# Side-chain changes in a minibinder against an HTH cro/C1-type protein

The target is an HTH cro/C1-type domain-containing protein from Pseudomonadota. The site consists of helical stretches and adjoining loops near its amino terminus.

Target sequence: MTAKSKFKSPAFEAIHSAASGLFSVDAIPQETMRNFDKACLNNVDDLQPIEIKALREKLNVSQPVFASYLNTSVSTVQKWESGVKRPSGLALKLLTVVRKHGLKVLV

Starting minibinder, 86 residues: MTLHEALQLLSEIKQSDDPKRLARKAAAALIGFYPDYADEVRKALRYMVKGRYTKDPVLRQRRIGKGLDGLLDVYTKHDEAEAAAQ

Co-folded model of the target and the binder:
């Protein structure tokens, strides 16, 4: 029995590898690479830094206000948007819920 | 030729002296595996060839990416249909 892969199947691993090669030489944009991540990887709900910033801006709130809604620090939001830190566990789930339903679900 | 091999061939299009020949070879293989999606495959490969002839790097990225997005969509739809038939 082979070890469980982060990919949905060996075929998805192979096509993801081809797309990754193209991305590494700047042949495709980040949006396309993200589409392959979503299609090929198990459990790829991660929000990228630019997606987190875009979500906050769509909701029309500042970083401190956003941090307050998410019960986290301004520093953490800043690190997420710059790519220094990735949201994980509960924080990632909360961001996913806010993306789908807006901030009203948190009040 | 497998889907993986076809996609690897397409990764070479940006450096190819004859990107239309590579696209025709890849199209024939992909349509053989996904005959119900022949038009979608042809459209995707036209974008990749168009990207090879695009000098503006931002527009080139978008065109190659759009082509690749189209092929991913074909593969995903086929995979879902095959799983549903099980």
């Amino acid at each position: 029995m082979t070890a469980k892969s982060k990919f949905k199947s060996p075929a998805f691993e192979a096509i993801h590898s081809a797309a990754s090669g193209l991305f590494s030489v700047d042949a495709i944009p980040q949006e396309t690479m993200r589409n392959f991540d979503k299609a090929c990887l198990n459990n790829v709900d991660d929000l990228q830094p630019i997606e987190i910033k875009a979500l906050r801006e769509k909701l029309n709130v500042s970083q401190p206000v956003f941090a307050s809604y998410l019960n986290t620090s301004v520093s953490t939001v800043q690190k997420w948007e710059s790519g220094v830190k990735r949201p994980s566990g509960l924080a990632l789930k909360l961001l996913t819920v806010v993306r789908k339903h807006g901030l009203k679900v948190l009040v | 030729m497998t889907l993986h091999e076809a996609l690897q061939l397409l990764s070479e299009i940006k450096q190819s002296d004859d990107p239309k020949r590579l696209a025709r070879k890849a199209a024939a293989a992909l349509i053989g595996f996904y005959p119900d999606y022949a038009d979608e495959v042809r459209k995707a490969l036209r974008y990749m060839v168009k990207g090879r002839y695009t000098k503006d790097p931002v527009l080139r990225q978008r065109r190659i990416g759009k082509g690749l997005d189209g092929l991913l969509d074909v593969y995903t739809k086929h995979d879902e249909a095959e799983a549903a038939a099980q």

All structures and binding effects described here are computed, not measured. Each round changes the incumbent, meaning the best binder so far, and changes carry forward only when the variant replaces it.

## Leucine 3 to tyrosine, isoleucine 64 to phenylalanine

Would changing leucine 3 to tyrosine and isoleucine 64 to phenylalanine be expected to raise or lower binding?

Lower it, most likely. In the incumbent, Leu3 in helix 1 rests against target Ile15, and Ile64 in helix 4 against target Ile28. The variant has no reliable bound model, so crowding by either ring is only a guess.

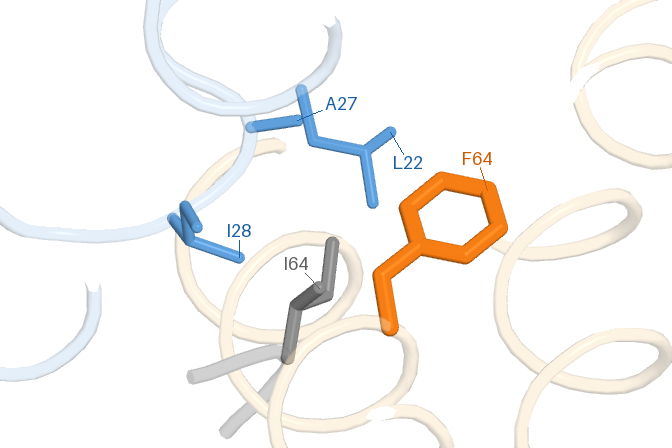
Isoleucine 64 to phenylalanine, with the old side chain gray, the new one orange, and target Leu22, Ala27 and Ile28 blue. The close-ups each come from a single predicted structure, whose polar contacts are dashed; the text counts only contacts that most of the models share.

## Lysine 14 to tyrosine, leucine 72 to alanine

Should lysine 14 to tyrosine with leucine 72 to alanine be considered a gain-of-binding variant?

No, it is predicted to lose binding. Binder Lys14 in helix 1 only grazes target Val25 and Ala27, while Leu72 in helix 4 meets target Asn35, Phe36 and Ala39. The variant cannot be placed confidently. Shortening the leucine plausibly sacrifices nonpolar packing, but neither change is isolated.

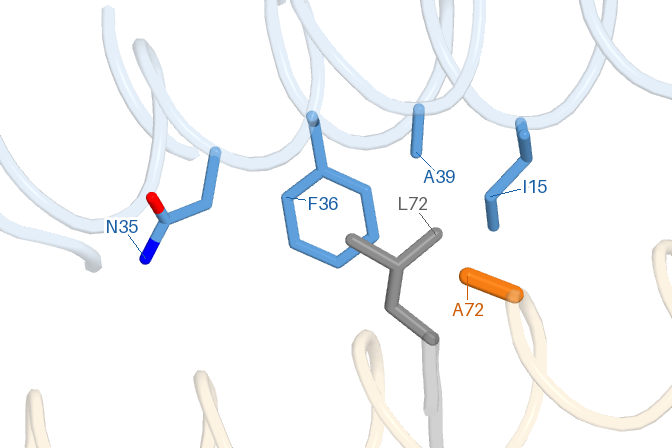
Leucine 72 to alanine, beside target Asn35, Phe36 and Ala39.

## Aspartate 69 to isoleucine

Is aspartate 69 to isoleucine deleterious to binding?

Yes, it is predicted to be. Binder Asp69 in helix 4 hydrogen-bonds to target Thr32 and Asn35. Isoleucine offers these polar residues no partner, which may matter, though no dependable complex emerges to confirm it.

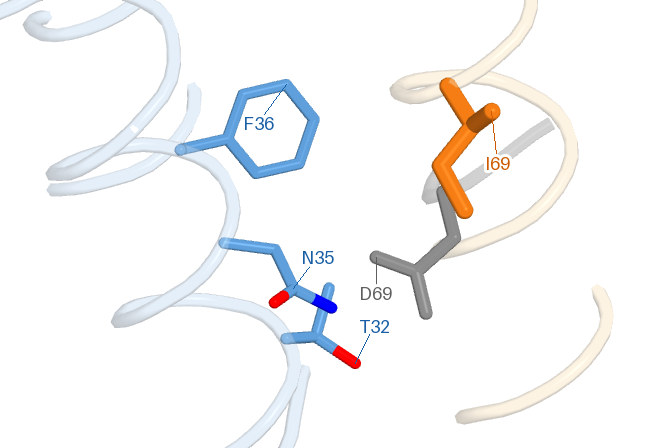
Aspartate 69 to isoleucine, beside target Thr32, Asn35 and Phe36.

## Serine 11 to valine, valine 41 to isoleucine

Is serine 11 to valine with valine 41 to isoleucine predicted to improve on the incumbent?

No, it is roughly equal, and the incumbent stays. Binder position 11 in helix 1 trades target Leu22 for Ala18, while position 41 in helix 3 makes no lasting contact either way. Binder Leu3 gains target Ala11 and binder Asp69 loses its bond to target Asn35, so gains and losses may cancel.

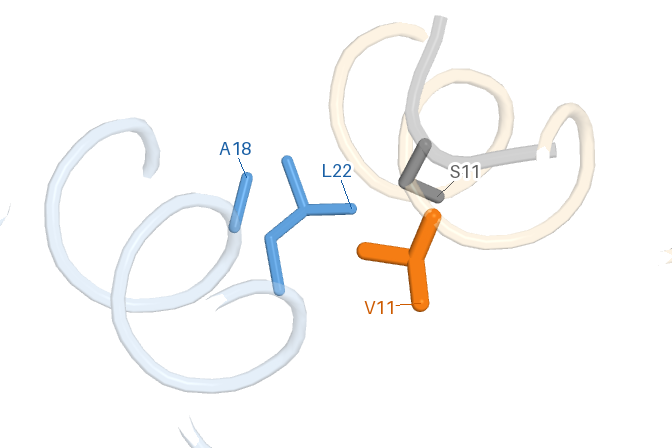
Serine 11 to valine, beside target Ala18 and Leu22.

## Glutamine 61 to phenylalanine, aspartate 79 to isoleucine

Would glutamine 61 to phenylalanine with aspartate 79 to isoleucine be expected to raise or lower binding?

Probably lower it. In helix 4, binder Gln61 hydrogen-bonds to the backbone of target Asp26, and binder Asp79 lies against target Phe12. Phenylalanine cannot make that bond, but with two changes and no trustworthy pose, the cause stays open.

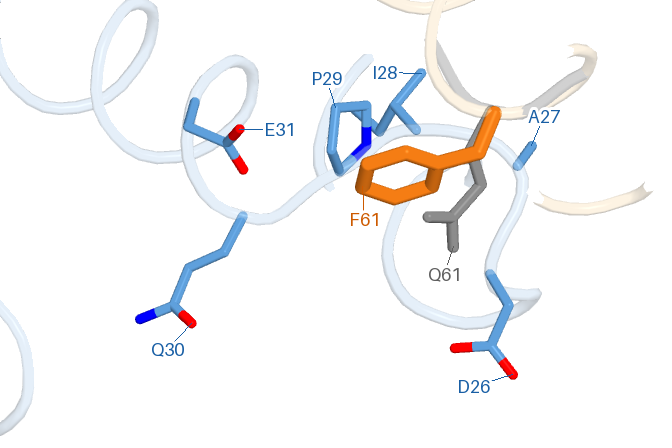
Glutamine 61 to phenylalanine, overlaid on the earlier pose beside target Asp26 through Glu31.

## Leucine 68 to phenylalanine, leucine 72 to arginine

Does leucine 68 to phenylalanine with leucine 72 to arginine gain binding?

No, the predicted loss is large. Binder Leu68 in helix 4 nestles among target Ala19, Leu22, Ile28 and Phe36, with Leu72 one helical turn along. The variant finds no convincing placement. This greasy surface may reject the ring's bulk, arginine's charge, or both.

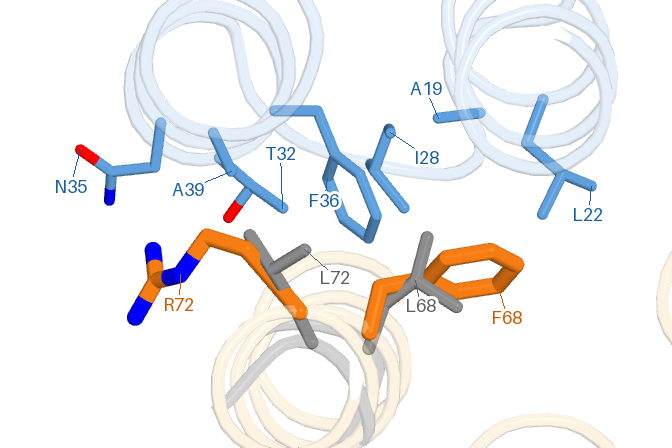
Leucine 68 to phenylalanine and leucine 72 to arginine, beside target Leu22, Ile28, Phe36 and Ala39.

## Glycine 65 to serine

Is glycine 65 to serine deleterious to binding?

No, it is predicted to be neutral, and it is not kept. Binder Gly65 in helix 4 already hydrogen-bonds to target Thr32 through its backbone. Serine both bonds to and packs against that threonine, but binder Asp69 and Leu72 lose contacts with target Asn35, perhaps offsetting the gain.

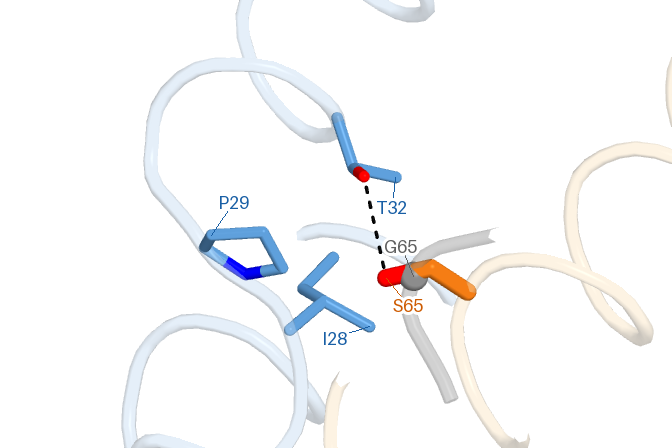
Glycine 65 to serine, beside target Ile28, Pro29 and Thr32.

## Glutamine 61 to tryptophan, isoleucine 64 to leucine

Is glutamine 61 to tryptophan with isoleucine 64 to leucine a predicted improvement?

No, a step backward. Both original residues touch Ile28 in the target's loop. Tryptophan may forfeit glutamine's bond to that loop, or leucine may fit differently; the variant's position is too uncertain to tell.

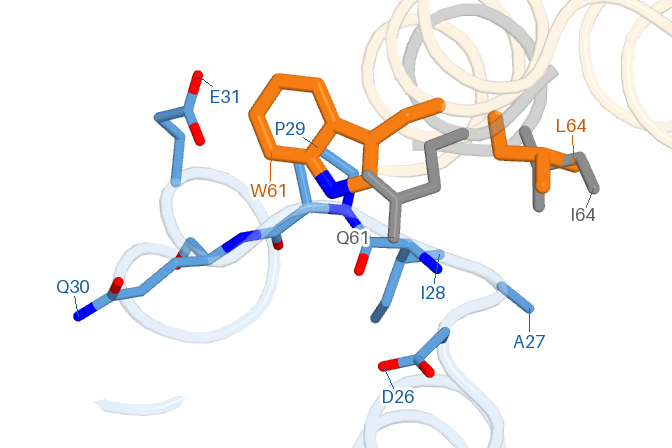
Glutamine 61 to tryptophan and isoleucine 64 to leucine, overlaid on the earlier pose beside target Asp26 through Glu31.

## Tyrosine 75 to isoleucine

Would tyrosine 75 to isoleucine be expected to raise or lower binding?

Raise it greatly, most likely, and this variant becomes the incumbent. In helix 4, Ile75 keeps tyrosine's contacts with target Phe12 and Ile15 and adds Ala11. Binder Leu3, Gln8 and Leu10 gain target Ala11, Ser17 and Ala18 respectively, although some contacts with target Thr32 and Asn35 go. The smaller, wholly nonpolar side chain may let helix 1 settle closer.

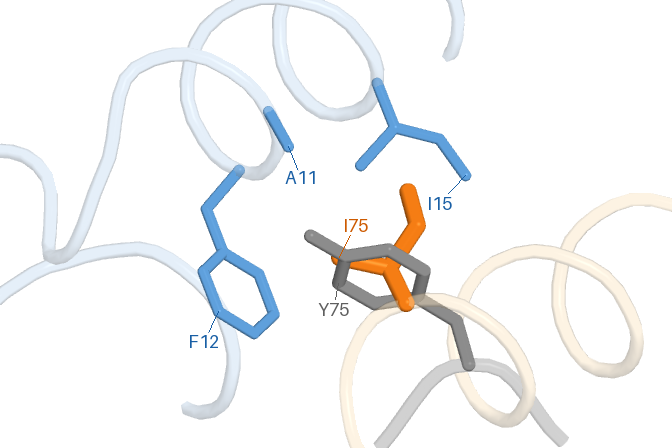
Tyrosine 75 to isoleucine, beside target Ala11, Phe12 and Ile15.

## Arginine 60 to tryptophan, leucine 71 to lysine

Should arginine 60 to tryptophan with leucine 71 to lysine count as a gain of binding?

No, predicted binding falls sharply. These helix 4 residues only brush target Ala27 and Ile15 respectively, and the variant yields no reliable complex, so contacts do not explain the drop. Lysine might disturb the binder's own hydrophobic packing.

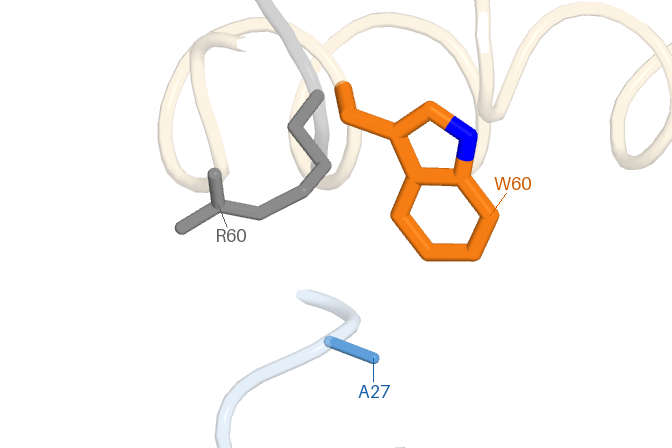
Arginine 60 to tryptophan, overlaid on the earlier pose beside target Ala27.

## Aspartate 69 to tyrosine

Is aspartate 69 to tyrosine deleterious to binding?

No, it is predicted to be advantageous, and it joins Ile75 in the incumbent. By now binder Asp69 hardly reaches target Thr32 and Phe36. Tyrosine lies against both, and also touches and hydrogen-bonds to target Asn35. Its long reach and polar tip may supply what isoleucine lacks here. Elsewhere, binder Asp79 gains a bond to target Ser9, while binder Ile64 leaves target Ile28.

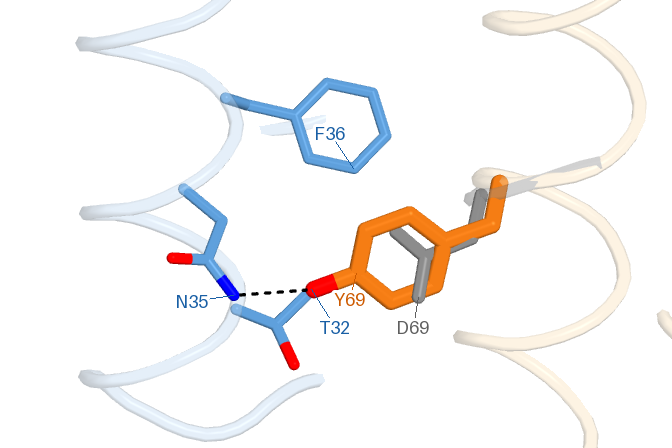
Aspartate 69 to tyrosine, beside target Thr32, Asn35 and Phe36.

## Histidine 4 to tyrosine, leucine 68 to tyrosine

Is histidine 4 to tyrosine with leucine 68 to tyrosine predicted to improve on the incumbent?

No, it is a large step backward. Binder Tyr4 in helix 1 keeps target Ala14 and adds a bond to Ser17. Binder Tyr68 gains target Ala18 but loses Ile15 and Ile28. A bulky ring with a hydroxyl may suit this nonpolar hollow poorly, though the changes cannot be separated.

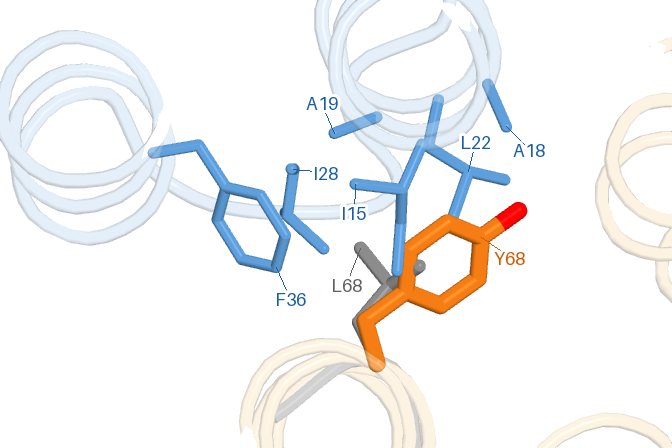
Leucine 68 to tyrosine, beside target Ile15, Ala18, Leu22, Ile28 and Phe36.

## Leucine 7 to tyrosine, glutamine 61 to phenylalanine

Would leucine 7 to tyrosine with glutamine 61 to phenylalanine be expected to raise or lower binding?

Lower it substantially, most likely. Binder Tyr7 in helix 1 retains target Ala14 and Ile15 and adds Ala18. Binder Phe61 still covers target Ala27, Ile28 and Pro29 but loses the bond to the Asp26 backbone. That loss, or crowding by the tyrosine, could be responsible.

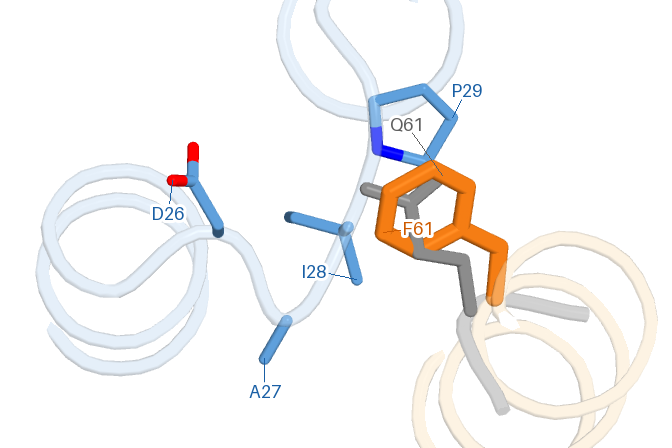
Glutamine 61 to phenylalanine, beside target Asp26 through Pro29.

## Glutamine 61 to isoleucine, tyrosine 69 to threonine

Is glutamine 61 to isoleucine with tyrosine 69 to threonine a gain-of-binding variant?

No, it is predicted to lose binding. Isoleucine preserves the loop packing without bonding to target Asp26. Threonine merely skims target Phe36, giving up Thr32 and Asn35. Each change removes a hydrogen bond, so either could contribute.

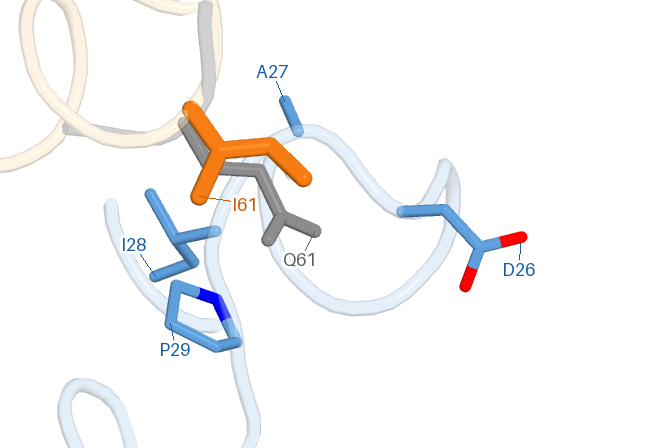
Glutamine 61 to isoleucine, beside target Asp26 through Pro29.

## Histidine 4 to phenylalanine, leucine 72 to alanine

Is histidine 4 to phenylalanine with leucine 72 to alanine deleterious?

Yes, severely so in the prediction. Binder Phe4 holds target Ala14 and adds Ser17. Binder Leu72 spans target Phe12, Ile15, Phe36 and Ala39, whereas alanine reaches only Phe36. An unfilled hydrophobic space would explain both Ala72 variants, although each carries a second change.

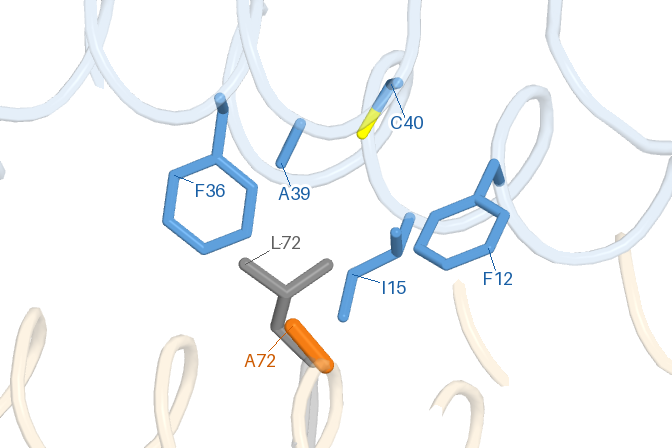
Leucine 72 to alanine, beside target Phe12, Ile15, Phe36 and Ala39.

## Leucine 7 to tyrosine, leucine 68 to valine

Is leucine 7 to tyrosine with leucine 68 to valine a predicted improvement?

No, it falls far behind. Binder Val68 retains target Leu22 and Phe36 but loses Ile15, Ala19 and Ile28. Binder Tyr7 keeps leucine's partners, yet its neighbors His4 and Gln8 lose target Ala14 and Ser17. Valine may underfill the hollow, and tyrosine may displace helix 1.

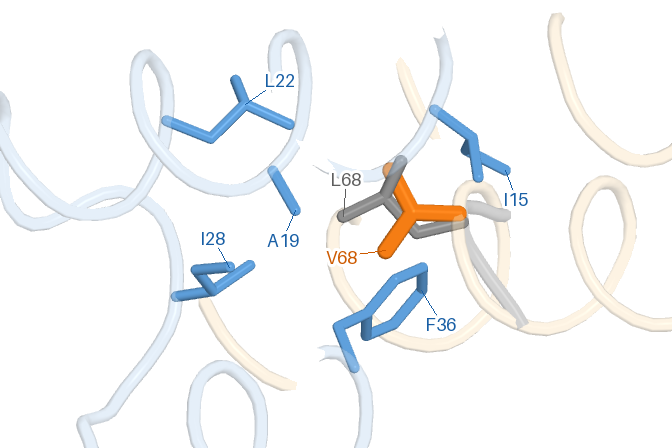
Leucine 68 to valine, beside target Ile15, Ala19, Leu22, Ile28 and Phe36.

## Serine 11 to valine, lysine 14 to alanine

Would serine 11 to valine with lysine 14 to alanine be expected to raise or lower binding?

Raise it, most likely, and both changes enter the incumbent. Where serine touches only target Gly21, valine also reaches Ala18 and Leu22. Alanine surrenders lysine's bond to the target Val25 backbone, while binder Gln15 and Met48 gain target Val25 and Leu22. Added nonpolar packing may outweigh the lost bond. Since the earlier pairing with Val11 is neutral, valine alone cannot take the credit.

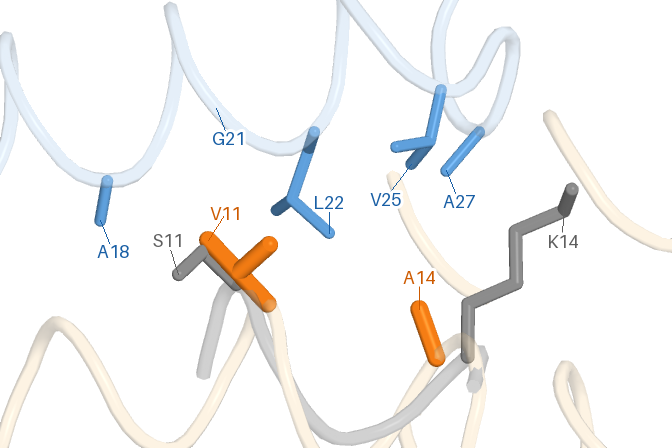
Serine 11 to valine and lysine 14 to alanine, beside target Ala18, Gly21, Leu22, Val25 and Ala27.

## Glutamine 15 to isoleucine

Should glutamine 15 to isoleucine be considered a gain-of-binding variant?

No, the predicted effect is neutral, so glutamine stays. Either side chain at this helix 1 position rests on target Val25. Binder Val11 loses target Leu22, possibly cancelling any benefit from a greasier contact.

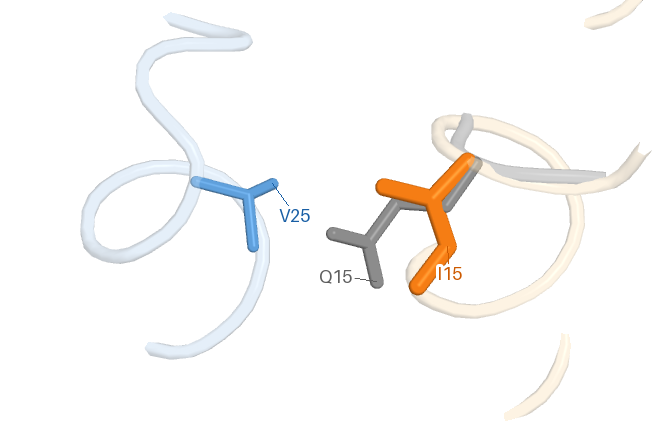
Glutamine 15 to isoleucine, beside target Val25.

## Leucine 3 to isoleucine

Is leucine 3 to isoleucine deleterious to binding?

No, it is predicted to be neutral, and leucine remains. Both isomers touch target Ala11, suggesting that this contact is indifferent to where the side chain branches.

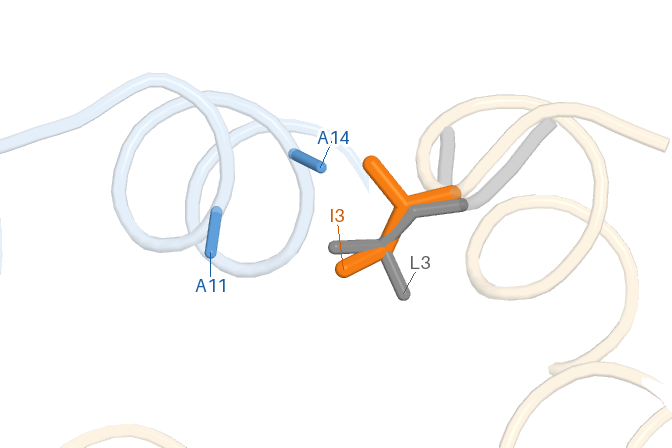
Leucine 3 to isoleucine, beside target Ala11 and Ala14.

## The resulting design and the target's preferences

The best design overall: MTLHEALQLLVEIAQSDDPKRLARKAAAALIGFYPDYADEVRKALRYMVKGRYTKDPVLRQRRIGKGLYGLLDVITKHDEAEAAAQ

It carries serine 11 to valine, lysine 14 to alanine, aspartate 69 to tyrosine and tyrosine 75 to isoleucine. It is predicted to bind far better than the start, with a confidently modelled interface.

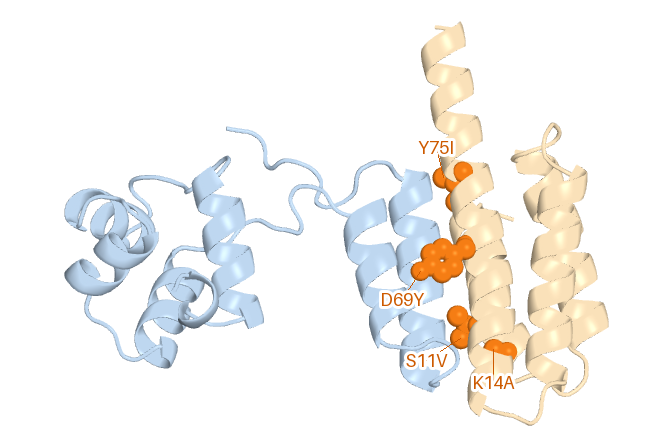
The final complex, with the target pale blue, the binder pale orange and side chains that differ from the start as orange spheres.

The predictions favor medium-sized aliphatic side chains along binder helix 4, where Leu68, Leu72 and Ile75 cover target Phe12, Ile15, Leu22 and Phe36. Beside them, they favor residues that both pack and hydrogen-bond: Gln61 at the target's Asp26 loop and Tyr69 at target Asn35. Single changes support Ile75 and Tyr69, while the other preferences rest on paired changes.

On binder helix 1, the models favor Leu7 against target Ile15, and compact Val11 and Ala14 together near target Leu22, with binder His4 and Gln8 bonding to target Ser17. Binder positions 3 and 15 tolerate isoleucine. The predictions argue against shrinking Leu68 or Leu72, putting rings at 7 or 68, adding charge at 71 or 72, or trading Gln61 for a hydrophobic side chain.